# Design review: a minibinder against a Bacteroidota/Chlorobiota endonuclease

Target, an endonuclease from the Bacteroidota/Chlorobiota group: MPYYVYITTNSSKTTLYVGITNDIPSRILEHGLNAGNPETFAGKYHCFNLLYYEEFQYVNDAIAREKEIKKWRRDKKEQLINSVNPEWRFLNKELGLYPFGDYADERNIKSRR

Starting minibinder, 92 residues: MSEKEKDEEVAEEGEAIATNPDSTPQELHEAAKKVYERLEKLRERGLKRPSLDRILEMVLERLKEILAKPPEEATEEDVRRVLIIVYLLINQ

Backbone model:
């Protein structure tokens, strides 16, 4: 069973969230359901857009990596993201989660009539 | 029509309403009610992945909160986001 350390962001890419899970699509939906909930960082800051993930065979390696990345300053987290996703493309679509996270994209909602 | 196809149809209708900026609070509320009724039945059957059963319970709780208030008292963005999440959940 694979484990993942992942990084999500809000629509404006101003806040980064580092997490761990064995099911990224399910975890991203959970973040969306917690939107506006001050008890969770990802919900409070609407971090539903996936930028980066790493796969691990063993949970303890994933936990250690998550703790390491969480301690980094933002510029180091950005270096990690840039190393594989330099355009900061939201990976949600590839997980079957489009257009979630970018619901505020008013062109998807706006009437043409 | 199979139960799965009914779930997919109601979820697609909900997503269309959620992404239409002209949808009224009443239309959003009605869509939330329809998806709630389908998801209660889905909970009885279960989802393909057990991890999604937890998400389903969270969705049902949020829908219940939405439906407990008049349509105009619900946060419109909140209802739209939940309807989109339902659509994505059904298509997982």
């Amino acid at each position: 069973m694979p484990y993942y350390v992942y990084i999500t962001t809000n629509s404006s890419k101003t806040t980064l969230y580092v997490g761990i899970t064995n099911d990224i699509p399910s975890r991203i939906l959970e973040h969306g359901l917690n939107a506006g909930n001050p008890e969770t960082f990802a919900g409070k800051y609407h971090c539903f857009n996936l930028l980066y993930y790493e796969e691990f065979q063993y949970v303890n390696d994933a936990i250690a990596r998550e703790k390491e990345i969480k301690k980094w300053r933002r510029d180091k987290k950005e270096q990690l993201i840039n190393s594989v996703n330099p355009e900061w493309r939201f990976l949600n679509k590839e997980l079957g989660l489009y257009p979630f996270g970018d619901y505020a994209d008013e062109r998807n909602i706006k009437s043409r009539r | 029509m199979s139960e799965k196809e009914k779930d997919e149809e109601v979820a697609e209708e909900g997503e269309a309403i959620a992404t239409n900026p002209d949808s009224t609070p009443q239309e959003l509320h009605e869509a939330a009610k329809k998806v709630y009724e389908r998801l209660e039945k889905l909970r009885e059957r279960g989802l393909k992945r057990p991890s999604l059963d937890r998400i389903l319970e969270m969705v049902l709780e949020r829908l219940k909160e939405i439906l407990a208030k008049p349509p105009e008292e619900a946060t419109e963005e909140d209802v739209r986001r939940v309807l989109i999440i339902v659509y994505l959940l059904i298509n997982q």

The site centers on a target helix bearing Ser26, Leu29, Glu30, Gly32 and Leu33, flanked by loop residues including Asp23, Leu97 and Phe100. The starting binder covers it mainly with helices 3 and 4. All structures and outcomes here are computed predictions, not experimental measurements.

Each candidate is built on the incumbent, the best design so far, and compared with it. Residues belong to the binder unless marked as the target's.

## 1. Ile55Gln

Ile55Gln has lower predicted affinity than the incumbent. Isoleucine lies against target Ser26, Leu29 and Glu30, whereas glutamine keeps only Leu29. The pose shifts and the salt bridges rearrange, suggesting that a polar amide suits this patch poorly.

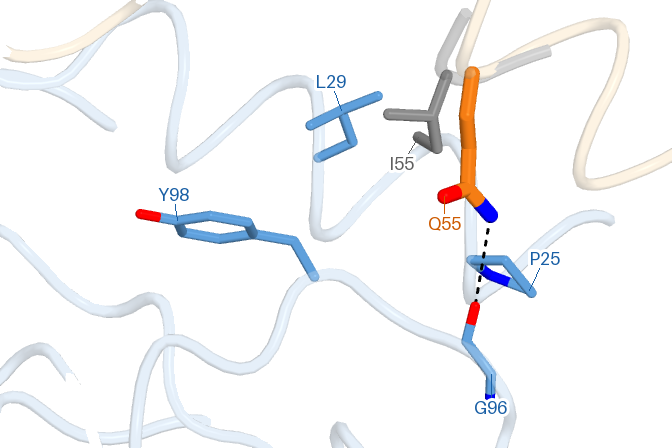
Ile55Gln near target Leu29, with the old binder overlaid on the new pose (old side chain gray, new orange, target residues blue). Here and below, any dashes link polar atoms that lie close in one sampled model; the text counts only contacts that most of the models share.

## 2. Ile84Met and Ile85Leu

The computed effect of Ile84Met with Ile85Leu is about neutral, so the incumbent stays. Leu85 preserves isoleucine's packing against target Leu29, Gly32, Leu33 and Phe100, as a similarly sized hydrophobe might. Positions 84 and 80 both let go of target Tyr103.

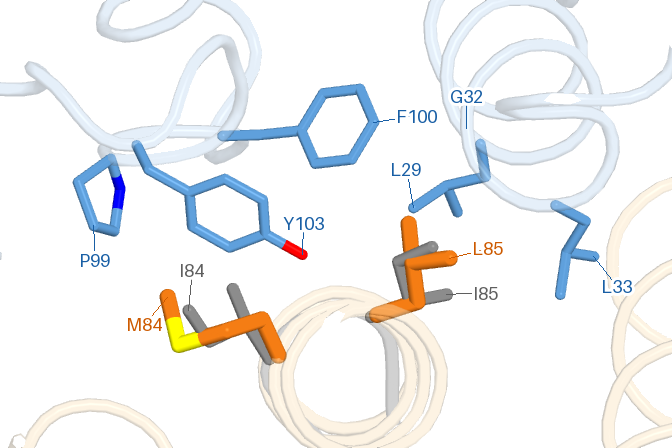
Ile85Leu and Ile84Met with target Leu29, Leu33, Phe100 and Tyr103.

## 3. Ser51Tyr and Arg80Phe

For Ser51Tyr with Arg80Phe, the predicted binding outlook is negative. In the incumbent, Ser51 hydrogen-bonds to target Asp23 and Arg80 rests on target Tyr103. The candidate cannot be placed reliably, so contacts cannot show which aromatic substitution matters.

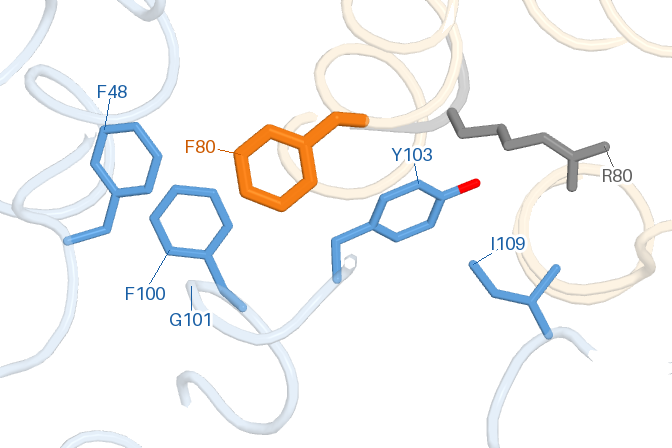
Arg80Phe overlaid on the earlier pose, near target Phe100 and Tyr103.

## 4. Asn20Asp and Arg54His

Asn20Asp with Arg54His leaves modelled affinity about the same and is not kept. Position 20 has no stable target contact either way. His54 only grazes target Glu30, where arginine forms a salt bridge, so that bridge appears dispensable.

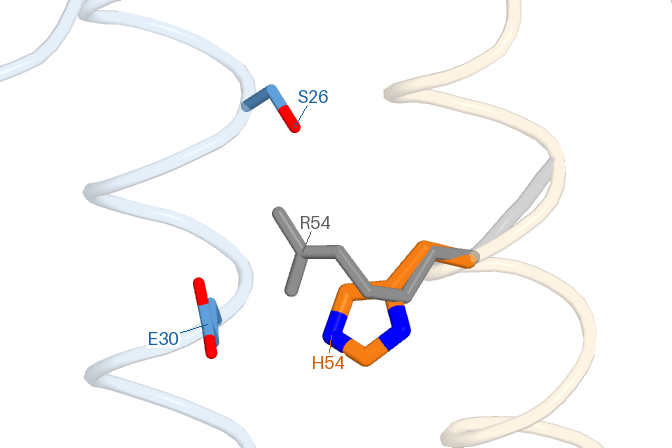
Arg54His beside target Ser26 and Glu30.

## 5. Arg80Leu and Ile85Met

Arg80Leu with Ile85Met is predicted to be strongly unfavorable. The original residues meet target Tyr103 and the target's Leu29/Leu33 patch, respectively, and no dependable pose emerges for their replacements. Flexible methionine may fit that patch poorly, but its effect is not isolated.

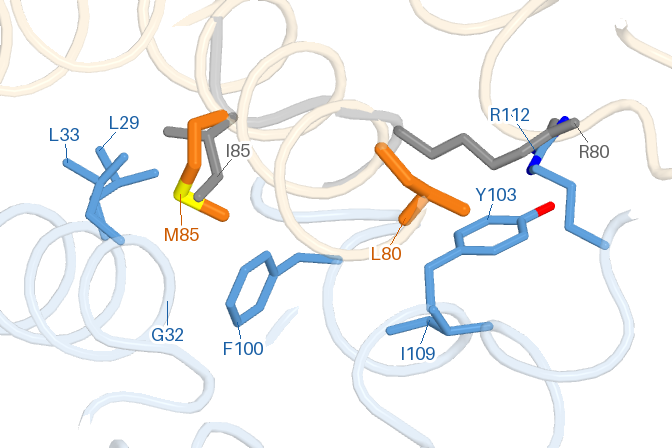
Ile85Met and Arg80Leu with target Leu29, Leu33, Phe100 and Tyr103.

## 6. Ser51Arg and Arg81Val

With Ser51Arg and Arg81Val, binding is expected to weaken. Position 51 trades its hydrogen bond to target Asp23 for one to target Asn22 and leans on target Ser26. The shorter Val81 keeps target Gly32 and Phe100 but loses Ala35. The pose shifts, and Arg49's salt bridge to target Asp23 disappears.

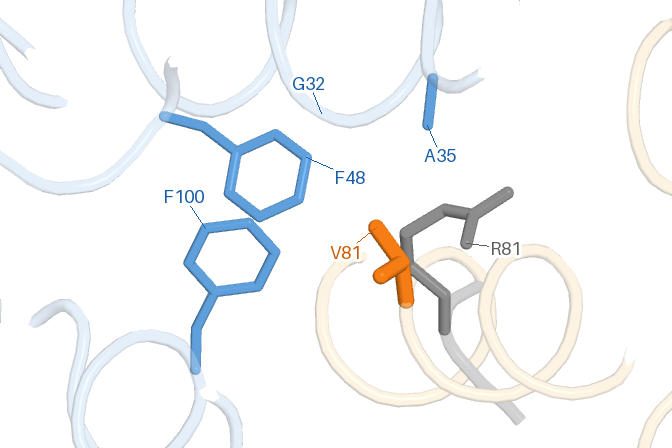
Arg81Val among target Gly32, Ala35, Phe48 and Phe100.

## 7. Leu47Phe

Leu47Phe has higher predicted affinity and becomes the incumbent. Neither side chain at this loop position steadily touches the target. Elsewhere, Gln92 gains a hydrogen bond to the backbone of target Leu95, and Arg80 leaves target Tyr103. Candidate 2 shows those same changes without benefit, so the contacts do not explain the gain.

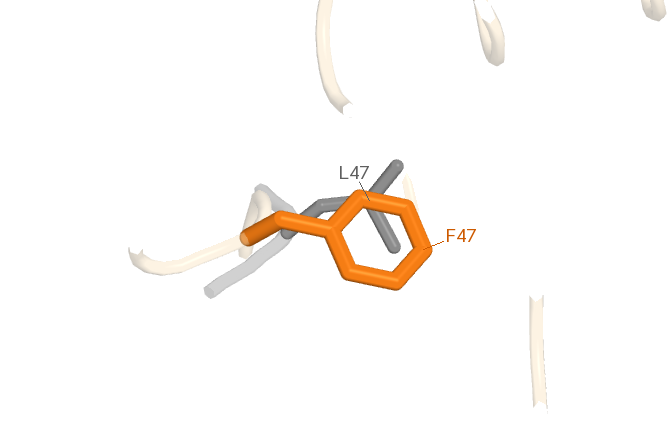
Leu47Phe, with no target residue near enough to draw.

## 8. Ala16Pro and Ser51Thr

The computed effect of Ala16Pro with Ser51Thr is strongly unfavorable. Thr51 loses serine's hold on target Asp23, Arg49 loses its bridge there, and Ile55 leaves target Leu29 and Glu30. Position 16 stays off the interface, but proline may distort helix 1, so either mutation could be responsible.

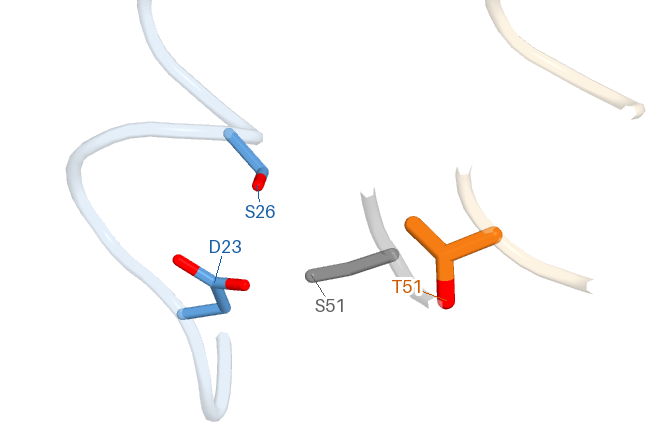
Ser51Thr beside target Asp23 and Ser26.

## 9. Arg54Pro and Ile85Glu

For Arg54Pro with Ile85Glu, the predicted outlook is sharply negative. Arg54 bridges to target Glu30 and Ile85 covers target Leu29, Gly32 and Leu33, but the candidate has no trustworthy pose. Proline within helix 3 and a charge on a nonpolar patch are both plausible causes.

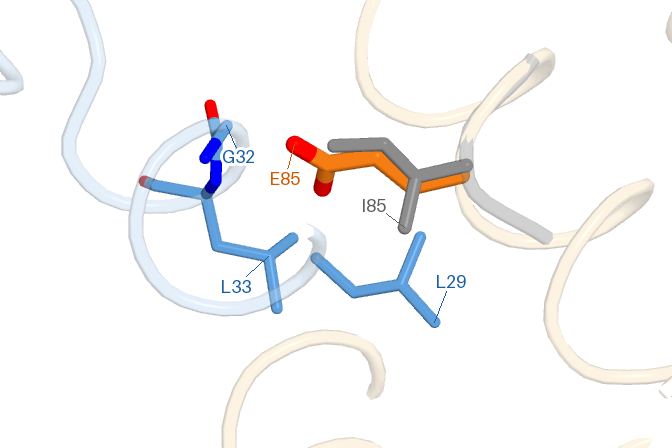
Ile85Glu overlaid on the earlier pose, with target Leu29, Gly32 and Leu33.

## 10. Leu39Arg and Arg81Val

Leu39Arg with Arg81Val lowers modelled affinity. Arg81 hydrogen-bonds to the backbone of target Gly32 and lies against target Ala35, while valine merely brushes target Leu33 in a different pose. Position 39 makes no lasting target contact, though a charge there could disturb the binder's fold.

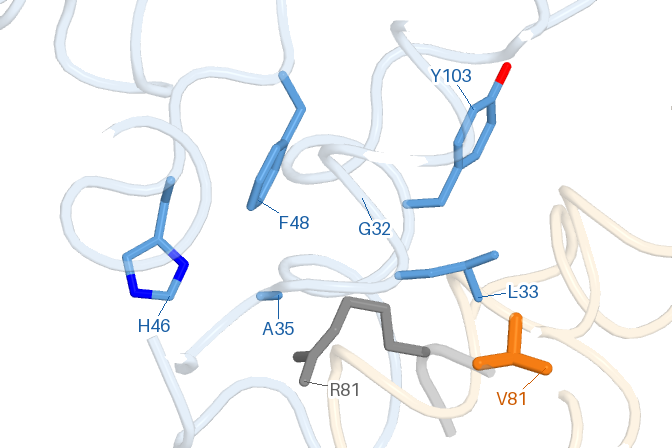
Arg81Val near target Gly32, Leu33 and Ala35.

## 11. Ile55Met

Ile55Met is predicted to be unfavorable for binding. Methionine retains target Leu29 and Glu30 but loses Ser26, although Ser51 gains a backbone hydrogen bond to that serine. Glutamine loses the same packing, which suggests that position 55 needs a compact, branched shape as well as nonpolar character.

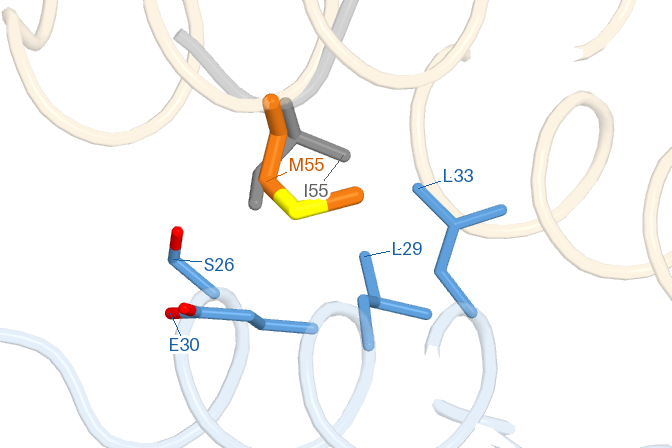
Ile55Met against target Ser26, Leu29, Glu30 and Leu33.

## 12. Glu15Gln and Arg81Trp

The computed outlook for Glu15Gln with Arg81Trp is roughly neutral, and neither is kept. Tryptophan preserves arginine's contacts and adds target Phe48, Phe100, Tyr103 and Ala104, while Gln15 just reaches target Tyr103. Ile85 loses target Leu29, which may offset the wider coverage.

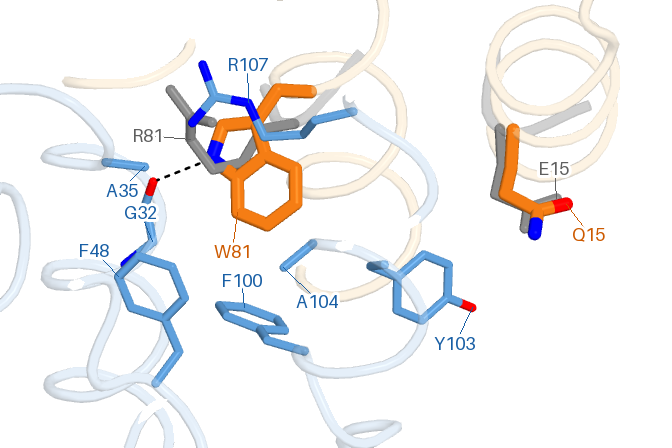
Arg81Trp and Glu15Gln with target Gly32, Phe48, Phe100 and Tyr103.

## 13. Glu15His and Ser51Phe

Glu15His with Ser51Phe has lower predicted affinity than the incumbent. Phe51 lies against target Asn22 and Asp23 but lacks the hydroxyl for serine's hydrogen bond, a possible cause. His15 skims target Tyr98, which Leu88 now contacts too.

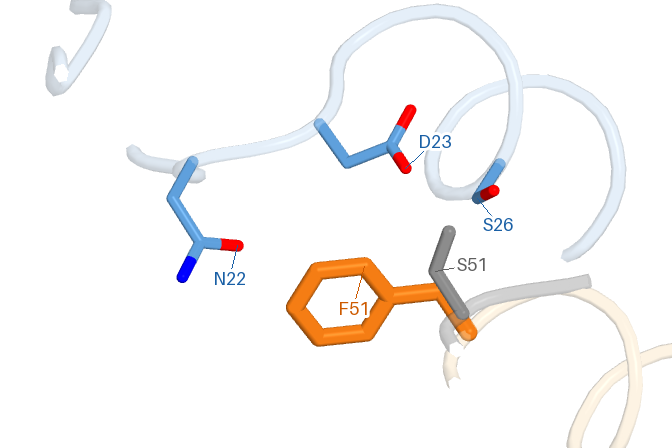
Ser51Phe beside target Asn22, Asp23 and Ser26.

## 14. Met58Arg and Arg81Val

The modelled effect of Met58Arg with Arg81Val is strongly unfavorable. Arg58 keeps methionine's packing against target Glu30 and Leu33 and adds a salt bridge to the glutamate. However, Val81 loses the hydrogen bond to target Gly32, and Ile85 leaves target Leu29. Valine's recurrence in poorer candidates implicates it, though never in isolation.

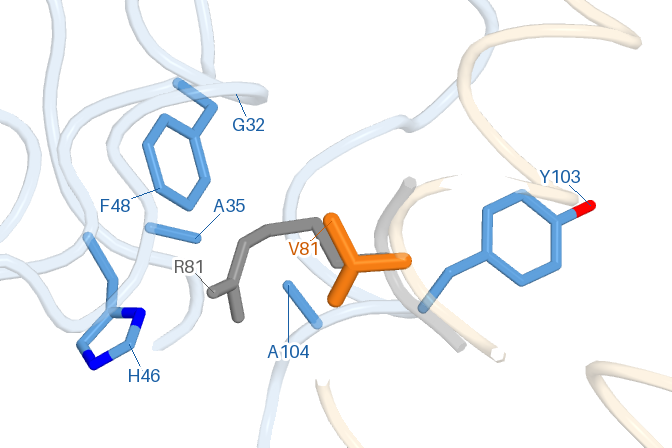
Arg81Val near target Gly32, Ala35 and Phe48.

## 15. Gln92Phe

With Gln92Phe, binding is expected to weaken. The terminal residue exchanges its hydrogen bond to the backbone of target Leu95 for packing against target Pro25 and Leu97. Arg49's bridge and Ser51's packing at target Asp23 also go, and the new hydrophobic contact apparently fails to compensate.

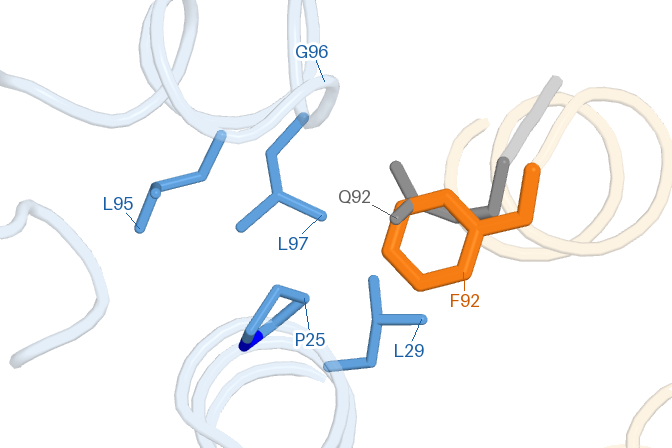
Gln92Phe with target Pro25, Leu95 and Leu97.

## 16. Arg81Trp and Leu89Val

Arg81Trp with Leu89Val has far lower predicted affinity. Trp81 again reaches the target's aromatic residues, but without the hydrogen bond to target Gly32. Position 89 still meets target Leu29 and Glu15 gains target Tyr103, while Leu88 loses target Leu97 and Arg49 loses target Asp23. Since candidate 12 tolerates tryptophan, suspicion falls on Val89 or the combination.

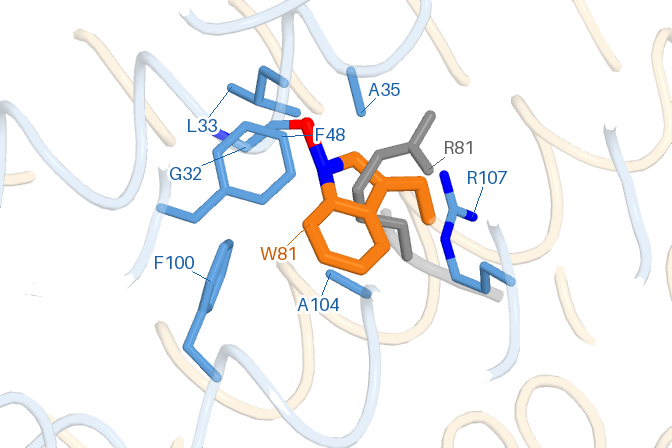
Arg81Trp among target Gly32, Ala35, Phe48 and Phe100.

## 17. Ile55Val and Arg80Gln

Ile55Val with Arg80Gln is predicted to favor binding, and both are carried forward. Valine keeps target Ser26 and Leu29 while releasing Glu30. Position 80, previously out of steady contact, grazes target Tyr103, and Tyr87 and Leu88 gain target Tyr98. This fits a preference for compact branching at 55, although neither mutation can be credited alone.

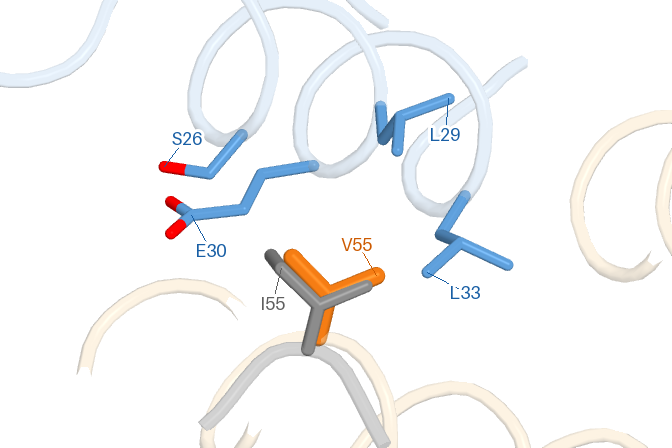
Ile55Val with target Ser26, Leu29, Glu30 and Leu33.

## 18. Val59Ala and Asp78Glu

For Val59Ala with Asp78Glu, the predicted outlook is positive, and both are kept. Alanine still touches target Leu33, while position 78 has no stable target contact either way. The pose shifts, bringing Arg54, Met58 and Arg62 against target Glu30, Asn34 and Leu33, respectively. Arg49's bridge and Ser51's packing at target Asp23 are lost, as is a Ser51 hydrogen bond to target Ser26. The smaller alanine may let helix 3 settle closer, but its contribution is not isolated.

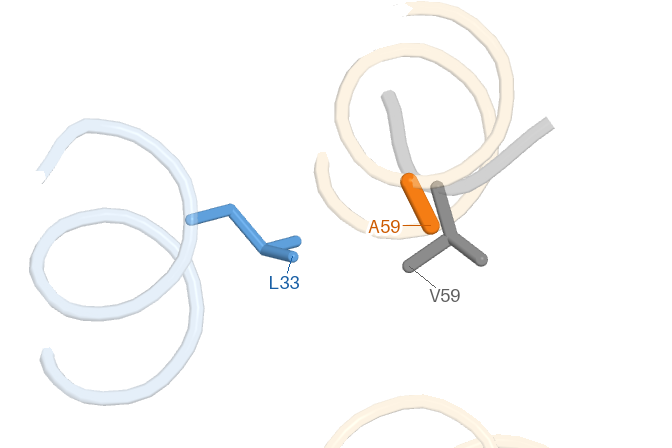
Val59Ala beside target Leu33.

## The resulting design

Candidate 18 is the best overall, carrying Leu47Phe, Ile55Val, Val59Ala, Asp78Glu and Arg80Gln. It is predicted to bind far better than the start, and its interface is modelled with confidence.

Final sequence: MSEKEKDEEVAEEGEAIATNPDSTPQELHEAAKKVYERLEKLRERGFKRPSLDRVLEMALERLKEILAKPPEEATEEEVQRVLIIVYLLINQ

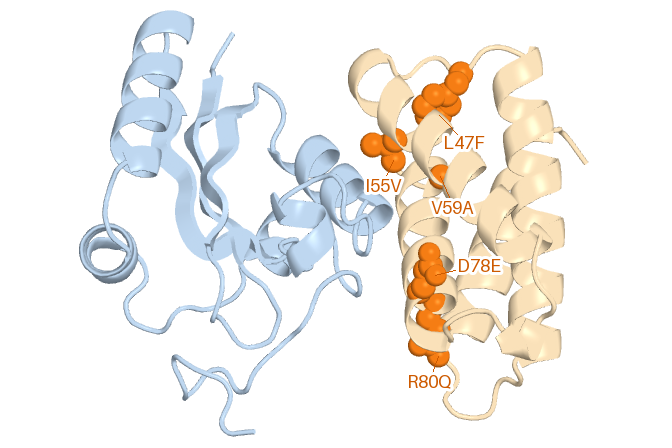
The whole final complex, target pale blue and binder pale orange, with side chains that differ from the start as orange spheres.

## What this target wants from a binder

The predictions favor closely fitted nonpolar side chains over target Leu29 and Leu33, supplied by Val55, Met58, Ala59, Val82 and Ile85. Position 55 does best with valine or isoleucine, 59 accommodates alanine, and 85 accepts isoleucine or leucine. Ile84 and Leu88 extend this surface onto the target loop bearing Leu97, Pro99 and Phe100.

At the edges, the favored designs keep a small serine at 51, with a backbone hydrogen bond to target Ser26, and an arginine at 81 long enough to pack broadly while bonding to the backbone of target Gly32. Phenylalanine at 47 helps without steady target contact.

The predictions argue against glutamine or methionine at 55 and phenylalanine at 92. Less certainly, because the evidence comes from paired mutations, they disfavor replacing Ser51, valine at 81 or 89, methionine or glutamate at 85, and proline within helices. An added salt bridge or wider aromatic contact does not guarantee better predicted binding, particularly when existing packing is lost.